# Fitting an antibody to the helices of a phage tail assembly protein

A surface that mixes nonpolar and charged groups poses a chemical problem: a binder has to cover the former without stripping the latter of water and leaving them unpaired. The largely helical site on this target, a phage tail assembly protein from Rhizobium leguminosarum, set leucine, isoleucine, methionine and tyrosine beside lysine and arginine. The binder was an antibody Fv. All structures and outcomes here were computed predictions, and no binding was measured.

Target sequence: MITYQLSKPVEHGGHTYQNLSFRAPETGDLIAAEQFKGQISQTVAMLAMMSDVPLPAFKRVPLRELYQIMELTKDFLGNALATTGD

Starting antibody: VH: QVQLQQPGAELVQPGTSVRLSCKASGYTESIPLAHWVKQRPGQGLEWIGEILIVKGFTNYNEKFKTKATLTVDKSSSTAYMQLSSLTSEDSAVYYCTRNRTDAWFFYYWGQGTLVTVSA VL: DIQMTQSPASLSASVGETVTITCRASGNIDDELAWYQQKQGKSPQLLVYNANNLADGVPSRFSGSESGTQYSLKINSLQPEDFGSYYCQHYDNGPSTFGSGTKLELK

Backbone model:
């Protein structure tokens, strides 16, 4: 588990999210993420599933903090998000 | 002060490709996301796509997915867009734009590159 | 995919008037909407972010608001420098969409 605390809470559907916990990704996460068009959208979907945060809530995470989360989880996401053209 | 530097104009022939550049300077923090926007004369703004500078990950507007290819050179802080198979419909001003580190909206804008596809 | 329907396409007004430009989103976008001003021959410039926050240096005669999926830009007491084009934009950490624009012209 990798943990990250958002600088400000994100609210969605009557729930508040601030302390995020990311599990290692599973094959089901990768398959579900493939329905999204584009690498950035797939990455966001993966992180939302790994943290059990609804995608609409996770989309409210500031760009700066998304970048920090991607760096923290890079060992989890290494081969999971392989792209064409590599 | 952040500045995005684009060449002013490109004159190109139909059926060829052109690569547009956007060099960023004045950053005090990494700005992870670059966008490209098309504007034909007298027309509105169309988002082409975006690229994560550090990872090279992209999202494209489906309309432009076969027209445009986004790349980056991290060492020079330069984002690139290649437009392929040029037609007169590609004649437009192309802006590069970037977010602030704390936001997803387009804060920093280049001056735009006027691409003219001549017959 | 979120679509932005912007109205009106054009608007004629006199200096000193108050005008309102609207955008309607095809789905729930919460506060993930920006407004941009583009003067003739210039790059777009950010006016409003997160639906109702003024960007740095933007005069207080500009204001943004939201109601459901409808978003409005209001310009009180128009000044000569306010004429030009205005665009809304839905943004998030995925694909982005601009409205079709509103050309604000001097009557």
């Amino acid at each position: 588990m990798i943990t990250y605390q958002l600088s400000k809470p994100v609210e969605h559907g009557g729930h508040t999210y601030q302390n995020l916990s990311f599990r290692a990704p599973e094959t089901g996460d990768l398959i579900a993420a493939e329905q999204f068009k584009g690498q950035i959208s797939q990455t966001v979907a993966m992180l939302a599933m790994m943290s059990d945060v609804p995608l609409p809530a996770f989309k409210r995470v500031p760009l700066r903090e998304l970048y920090q989360i991607m760096e923290l989880t890079k060992d989890f996401l290494g081969n999971a998000l392989a792209t064409t053209g590599d | 002060q952040v500045q995005l530097q684009q060449p002013g104009a490109e004159l190109v022939q139909p059926g060829t490709s052109v690569r547009l550049s956007c060099k960023a300077s004045g950053y005090t923090e990494s700005i992870p996301l670059a966008h490209w926007v098309k504007q034909r004369p007298g027309q509105g703004l169309e988002w082409i796509g975006e690229i994560l500078i550090v990872k090279g990950f992209t999202n494209y507007n489906e309309k432009f997915k076969t027209k445009a290819t986004l790349t980056v050179d991290k060492s020079s802080s330069t984002a690139y867009m290649q437009l392929s198979s040029l037609t007169s419909e590609d004649s437009a001003v192309y802006y590069c734009t970037r977010n602030r580190t704390d936001a997803w909206f387009f804060y920093y804008w280049g001056q735009g590159t006027l691409v003219t596809v001549s017959a | 995919d979120i679509q932005m329907t912007q109205s009106p396409a054009s608007l004629s007004a006199s200096v000193g008037e108050t005008v309102t430009i609207t955008c309607r989103a095809s789905g729930n976008i919460d506060d993930e909407l920006a407004w941009y001003q583009q003067k003739q021959g210039k790059s777009p410039q950010l006016l409003v972010y997160n639906a109702n926050n003024l960007a740095d240096g933007v005069p207080s005669r500009f204001s943004g608001s939201e109601s459901g999926t409808q978003y409005s830009l209001k310009i009180n007491s128009l000044q000569p420098e306010d004429f030009g084009s205005y665009y809304c934009q839905h943004y998030d950490n995925g694909p982005s969409t601009f409205g079709s624009g509103t050309k604000l012209e001097l009557k």

Residues are numbered sequentially along each chain, without an antibody numbering scheme. At the start, the heavy-chain loop CDR-H2 lay against target Gln39, Ile40, Tyr67 and Met70, while CDR-H1 and CDR-H3 met target Leu63. The light chain faced target Val44, Lys59 and Arg60. Each design was made from, and compared with, the best one so far, called the baseline.

## CDR-H2 and the light-chain edge

Changing heavy-chain Lys55 to Phe gave a design that scored far above the starting antibody. The lysine had rested against target Met70, whereas the phenylalanine reached both Met70 and Tyr67. An aromatic ring probably suited this patch because it offered a broad nonpolar face to the tyrosine ring and the methionine. Phe55 entered the baseline.

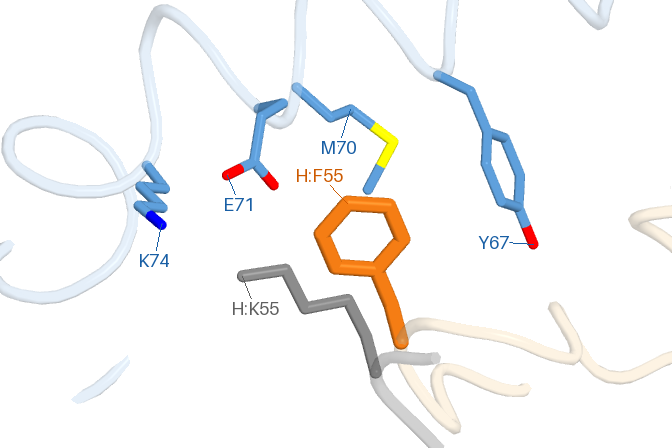
Heavy-chain Lys55 to Phe beside target Tyr67 and Met70, with the old side chain in gray, the new one in orange and target residues in blue. The close-ups each come from a single predicted structure, whose polar contacts are dashed; the description keeps to bonds found in a majority of the models.

With light-chain Asp31 to Arg, the design scored level with the baseline. Although this aspartate had paired with target Arg60 in the starting model, it had no consistent contact in the current baseline, and the arginine found none either. Aspartate was retained.

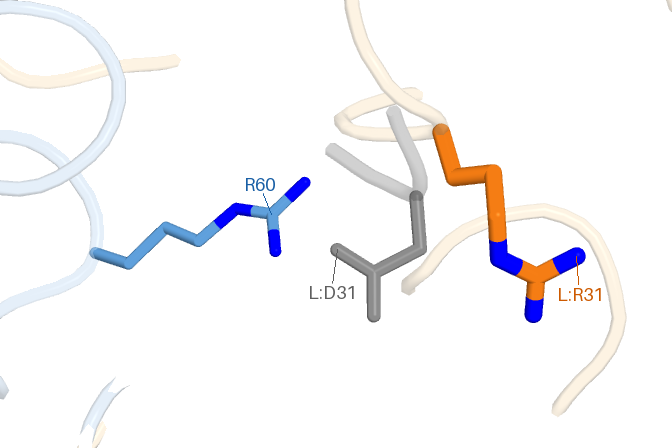
Light-chain Asp31 to Arg, shown with target Arg60.

Light-chain Asp31 to Trp likewise scored about the same as the baseline and was set aside. The large ring made no lasting contact. Tolerance of both reversed charge and added bulk suggested that this side chain mostly faced solvent.

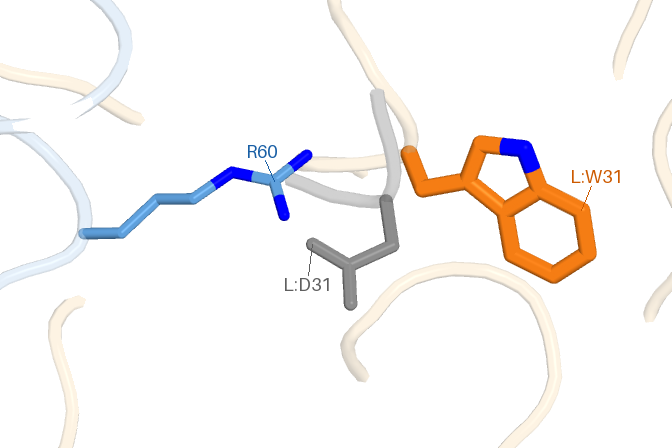
Light-chain Asp31 to Trp, shown with target Arg60.

Heavy-chain Phe57 to Gln scored on a par with the baseline. The phenylalanine had touched target Gln39, Met70 and Leu81, while the glutamine kept Gln39 and hydrogen-bonded to target Thr43. The polar contact may have offset the lost packing, but the edit was not kept.

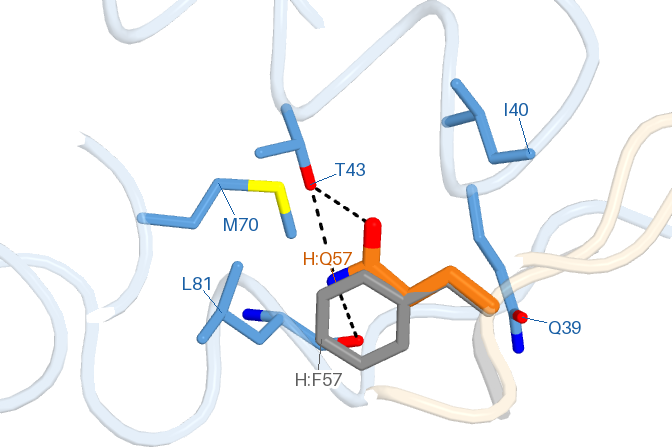
Heavy-chain Phe57 to Gln among target Gln39, Thr43, Met70 and Leu81.

The design carrying heavy-chain Phe55 to Ser scored below the baseline. The small, polar serine lost the ring's contacts with target Tyr67 and Met70, presumably leaving that patch uncovered. Elsewhere, light-chain Asn93 came away from target Val44. Phe55 stayed.

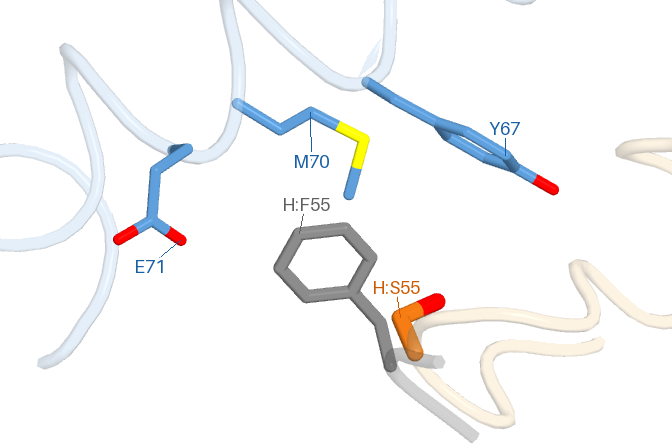
Heavy-chain Phe55 to Ser, with target Tyr67, Met70 and Glu71.

Heavy-chain Phe55 to Leu scored far below the baseline and was also dropped. Leucine still met target Met70 but no longer reached Tyr67, suggesting that nonpolar character alone could not replace the ring. The contacts did not explain why leucine fared worse than serine.

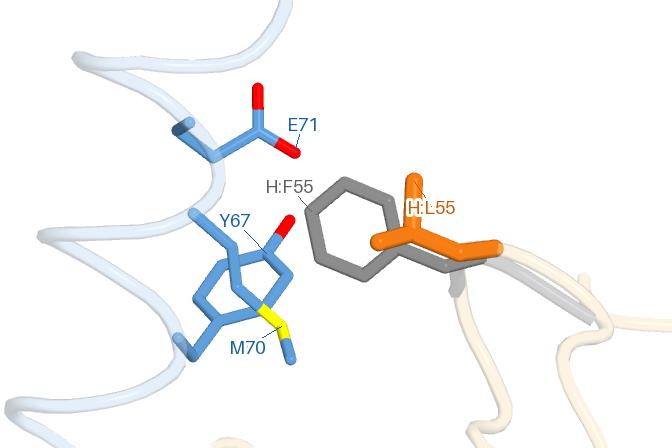
Heavy-chain Phe55 to Leu, with target Tyr67, Met70 and Glu71.

After the edit of heavy-chain Leu52 to Lys, the design scored far below the baseline. Leucine had nestled among target Ile40, Tyr67 and Met70. The variant could not be placed reliably on the target, so its contacts were unknown, but the cost of burying a charge among those residues was a plausible cause. Leu52 remained.

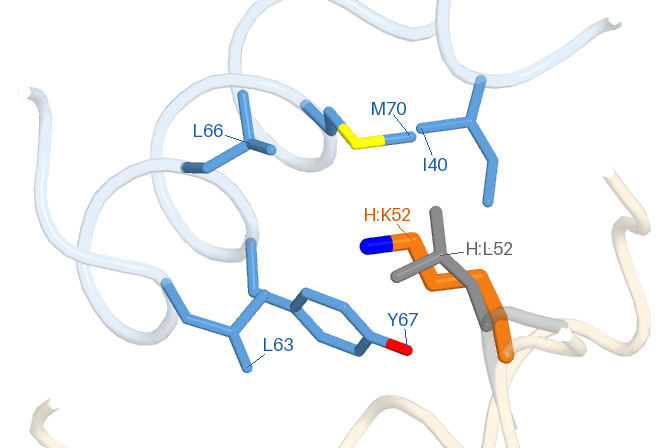
Heavy-chain Leu52 to Lys, laid onto the earlier design's pose, with target Ile40, Tyr67 and Met70.

## The CDR1 loops and their neighbors

Light-chain Glu32 to Tyr scored about even with the baseline. Glutamate had only grazed target Lys59, whereas tyrosine lay against target Lys59 and Arg60 and hydrogen-bonded to the Arg60 backbone. The added contacts brought no clear advantage, so glutamate stayed.

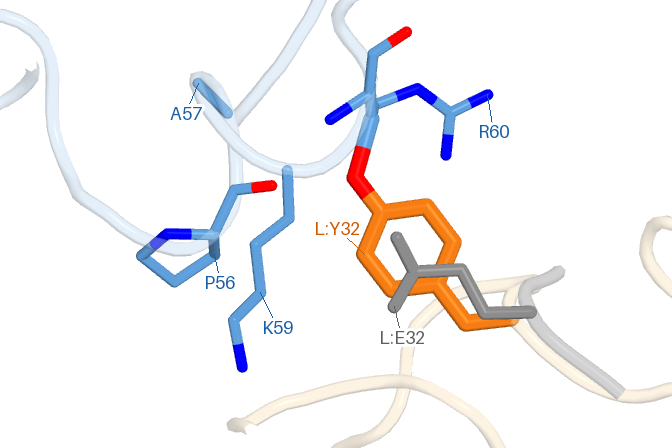
Light-chain Glu32 to Tyr beside target Lys59 and Arg60.

With heavy-chain Pro32 to Leu, the design scored above the baseline and replaced it. Proline had contacted target Leu63 and Tyr67, with a backbone hydrogen bond to the tyrosine. Leucine preserved these interactions and also reached target Arg64. Its longer side chain may have settled against the nonpolar stem of that arginine.

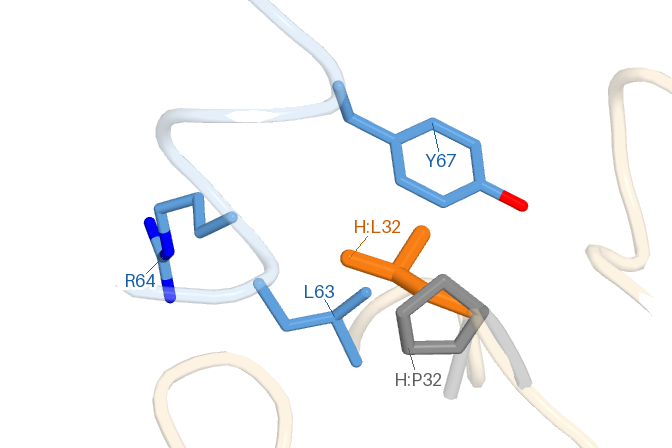
Heavy-chain Pro32 to Leu among target Leu63, Arg64 and Tyr67.

Lengthening light-chain Asp30 to Glu left the score essentially unchanged. Either acid formed a salt bridge with target Arg60, so the extra reach apparently added little. Light-chain Asp92 also lost its packing against target Lys59. The edit was not carried forward.

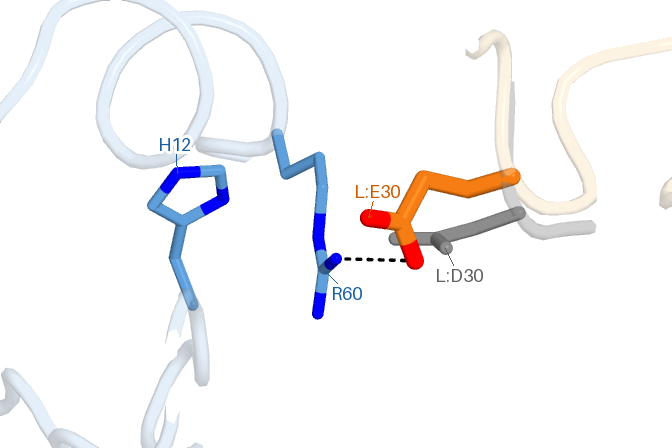
Light-chain Asp30 to Glu, with target His12 and Arg60.

A design combining heavy-chain Ile53 to Tyr and heavy-chain Phe55 to Ile scored far below the baseline. Position 53 lost its backbone hydrogen bond to target Tyr67, and position 55 kept target Met70 but lost Tyr67. Withdrawal from the tyrosine was a likely cause, although the shares of the two edits could not be separated. Both were discarded.

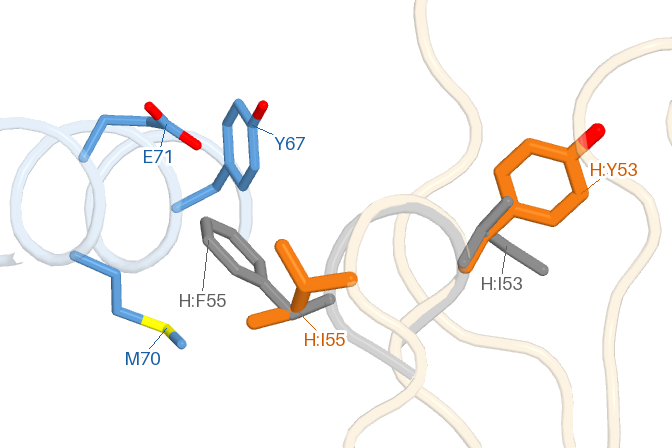
Heavy-chain Ile53 to Tyr and Phe55 to Ile, with target Tyr67, Met70 and Glu71.

Together, light-chain Glu32 to Ser and light-chain Asp92 to Glu scored level with the baseline. Serine gave up marginal contacts with target Lys59 and Arg60, while position 92 exchanged packing against Lys59 for a salt bridge to it. Heavy-chain Phe57 also gained contact with target Thr43. These shifts may have been minor or may have cancelled, and neither edit was kept.

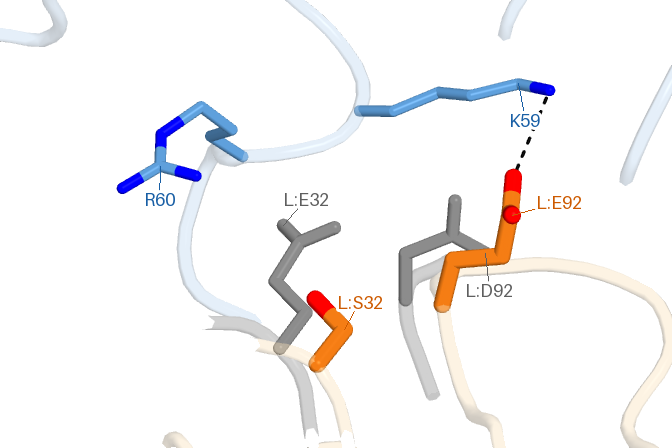
Light-chain Glu32 to Ser and Asp92 to Glu, with target Lys59 and Arg60.

Pairing heavy-chain Leu32 to Gln with light-chain Asp30 to Ser produced a design that scored below the baseline. Glutamine lost the contacts with target Leu63, Arg64 and Tyr67, although heavy-chain Ile31 took up packing against them. Serine merely brushed target Arg60, where there had been a salt bridge. Backbone hydrogen bonds from heavy-chain Val54 to target Tyr67 and from heavy-chain Thr101 to target Arg64 also disappeared. Either edit could have contributed to the decline, and the baseline stood.

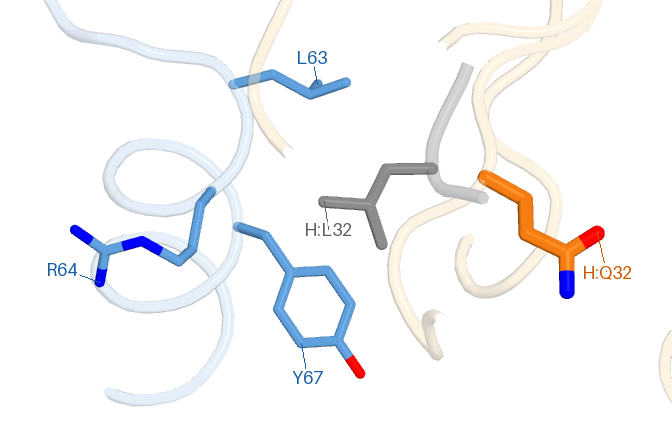
Heavy-chain Leu32 to Gln, with target Leu63, Arg64 and Tyr67.

## The CDR3 loops and CDR-H2

Heavy-chain Phe57 to Leu, made alongside light-chain Asn93 to Val, scored above the baseline, and both edits were carried forward. Leucine kept target Gln39, gave up Met70 and Leu81, and gained Thr43. Valine touched target Val44 and Lys59 as asparagine had, but perhaps offered a better match to their nonpolar parts. This design alone could not show which edit mattered.

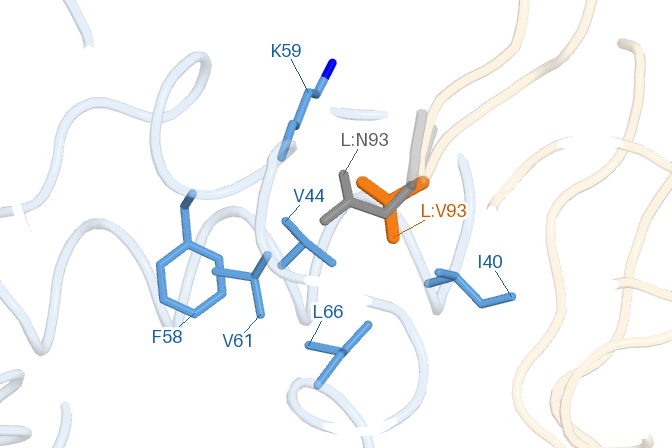
Light-chain Asn93 to Val beside target Val44 and Lys59.

The design with heavy-chain Thr58 to Trp scored much like the baseline. Hydrogen bonds to target Gln39 and Ile40 persisted, and the ring added packing against target Gly38 and Gln39, while heavy-chain Trp104 lost contact with target Pro62. Position 58 appeared to work mainly through its backbone, which either residue could supply. Threonine was retained.

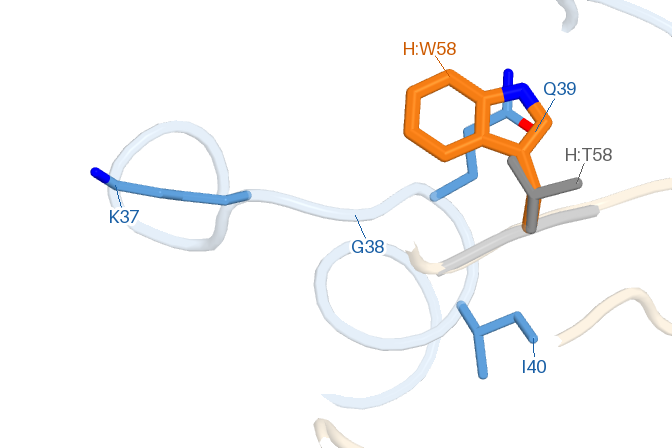
Heavy-chain Thr58 to Trp beside target Gly38, Gln39 and Ile40.

Heavy-chain Ala103 to Glu scored above the baseline and was adopted. Both side chains only skimmed target Leu63, so direct contact did not explain the gain. However, neighboring heavy-chain Asp102 gained packing against target Pro62, a backbone hydrogen bond with Leu63 and a salt bridge with Arg64, while heavy-chain Thr101 lost its backbone bond to that arginine. The edit probably acted by rearranging CDR-H3.

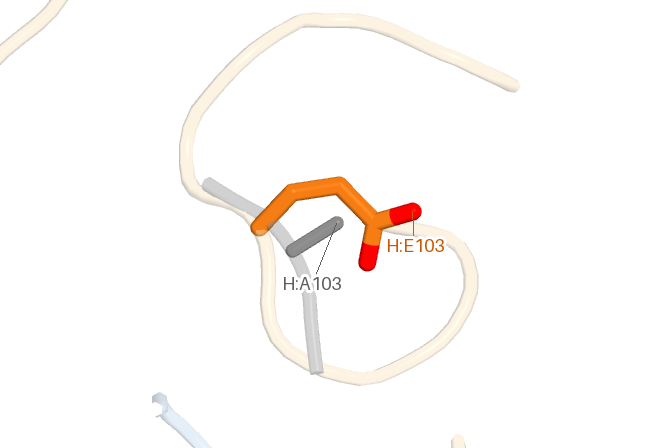
Heavy-chain Ala103 to Glu, with no target residue near enough to be drawn.

Returning heavy-chain Phe55 to Lys gave a design that scored far below the baseline. This time lysine touched both target Tyr67 and Met70 and even formed a salt bridge with target Glu71. Elsewhere, heavy-chain Leu32, Leu57 and Asn99 lost packing against target Arg64, Thr43 and Leu63, respectively. A flexible, charged chain seemed a poor substitute for the ring even when it reached the same partners, and Phe55 stayed.

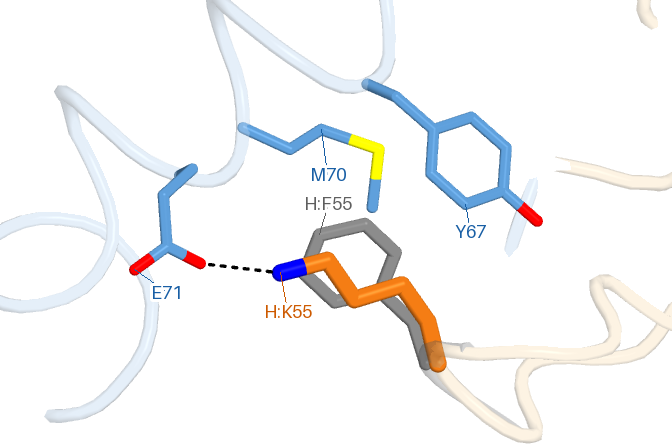
Heavy-chain Phe55 to Lys, with target Tyr67, Met70 and Glu71.

Reverting heavy-chain Leu57 to Phe scored about the same as the baseline, which therefore kept leucine. In this background, leucine touched target Gln39, Thr43 and Leu81, whereas phenylalanine touched Gln39 and Met70. Their near equivalence suggested that light-chain Val93 had supplied most of the earlier joint gain.

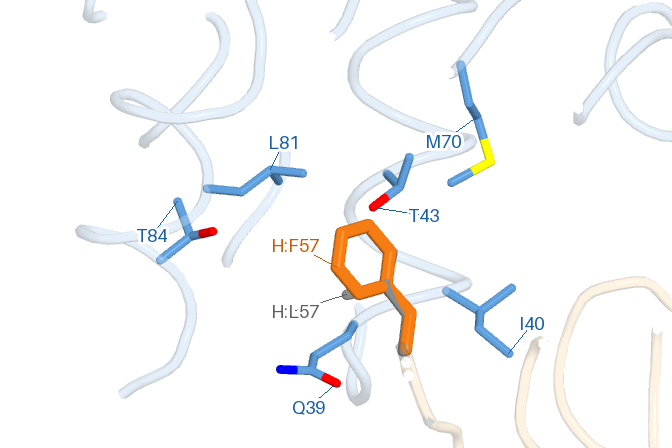
Heavy-chain Leu57 to Phe among target Gln39, Thr43, Met70 and Leu81.

## The interface as a whole

The best design carried heavy-chain Pro32 to Leu, Lys55 to Phe, Phe57 to Leu and Ala103 to Glu, together with light-chain Asn93 to Val. It scored far above the starting antibody, and its interface was predicted with confidence.

Final antibody: VH: QVQLQQPGAELVQPGTSVRLSCKASGYTESILLAHWVKQRPGQGLEWIGEILIVFGLTNYNEKFKTKATLTVDKSSSTAYMQLSSLTSEDSAVYYCTRNRTDEWFFYYWGQGTLVTVSA VL: DIQMTQSPASLSASVGETVTITCRASGNIDDELAWYQQKQGKSPQLLVYNANNLADGVPSRFSGSESGTQYSLKINSLQPEDFGSYYCQHYDVGPSTFGSGTKLELK

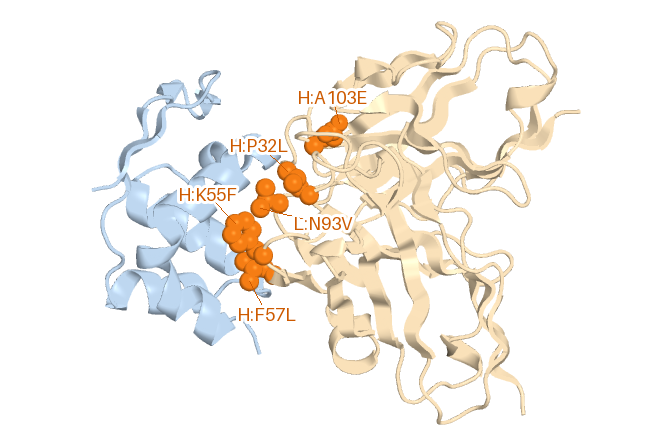
The final complex, with the target in pale blue, the antibody in pale orange and side chains that differ from the start as orange spheres.

The predictions favored, above all, nonpolar cover for target Ile40, Leu63, Tyr67 and Met70. Phenylalanine at heavy-chain 55 outscored every alternative tried, and leucine suited heavy-chain 52 and 32. Heavy-chain Trp104, which was never edited, also packed into this region. Around it lay backbone hydrogen bonds from heavy-chain 32, 53 and 54 to target Tyr67, and from heavy-chain 58 to target Gln39 and Ile40.

Farther out, the models favored glutamate at heavy-chain 103, apparently because it helped heavy-chain Asp102 engage target Arg64, and probably valine at light-chain 93 against target Val44. Light-chain aspartates 30, 31 and 92 paired with target Lys59 or Arg60, but edits there brought no gain. Light-chain 31 and 32 and heavy-chain 57 and 58 tolerated quite different side chains.

The predictions argued against lysine at heavy-chain 52, against small, aliphatic or positively charged replacements for the ring at heavy-chain 55, and against edits that drew the heavy chain away from target Tyr67.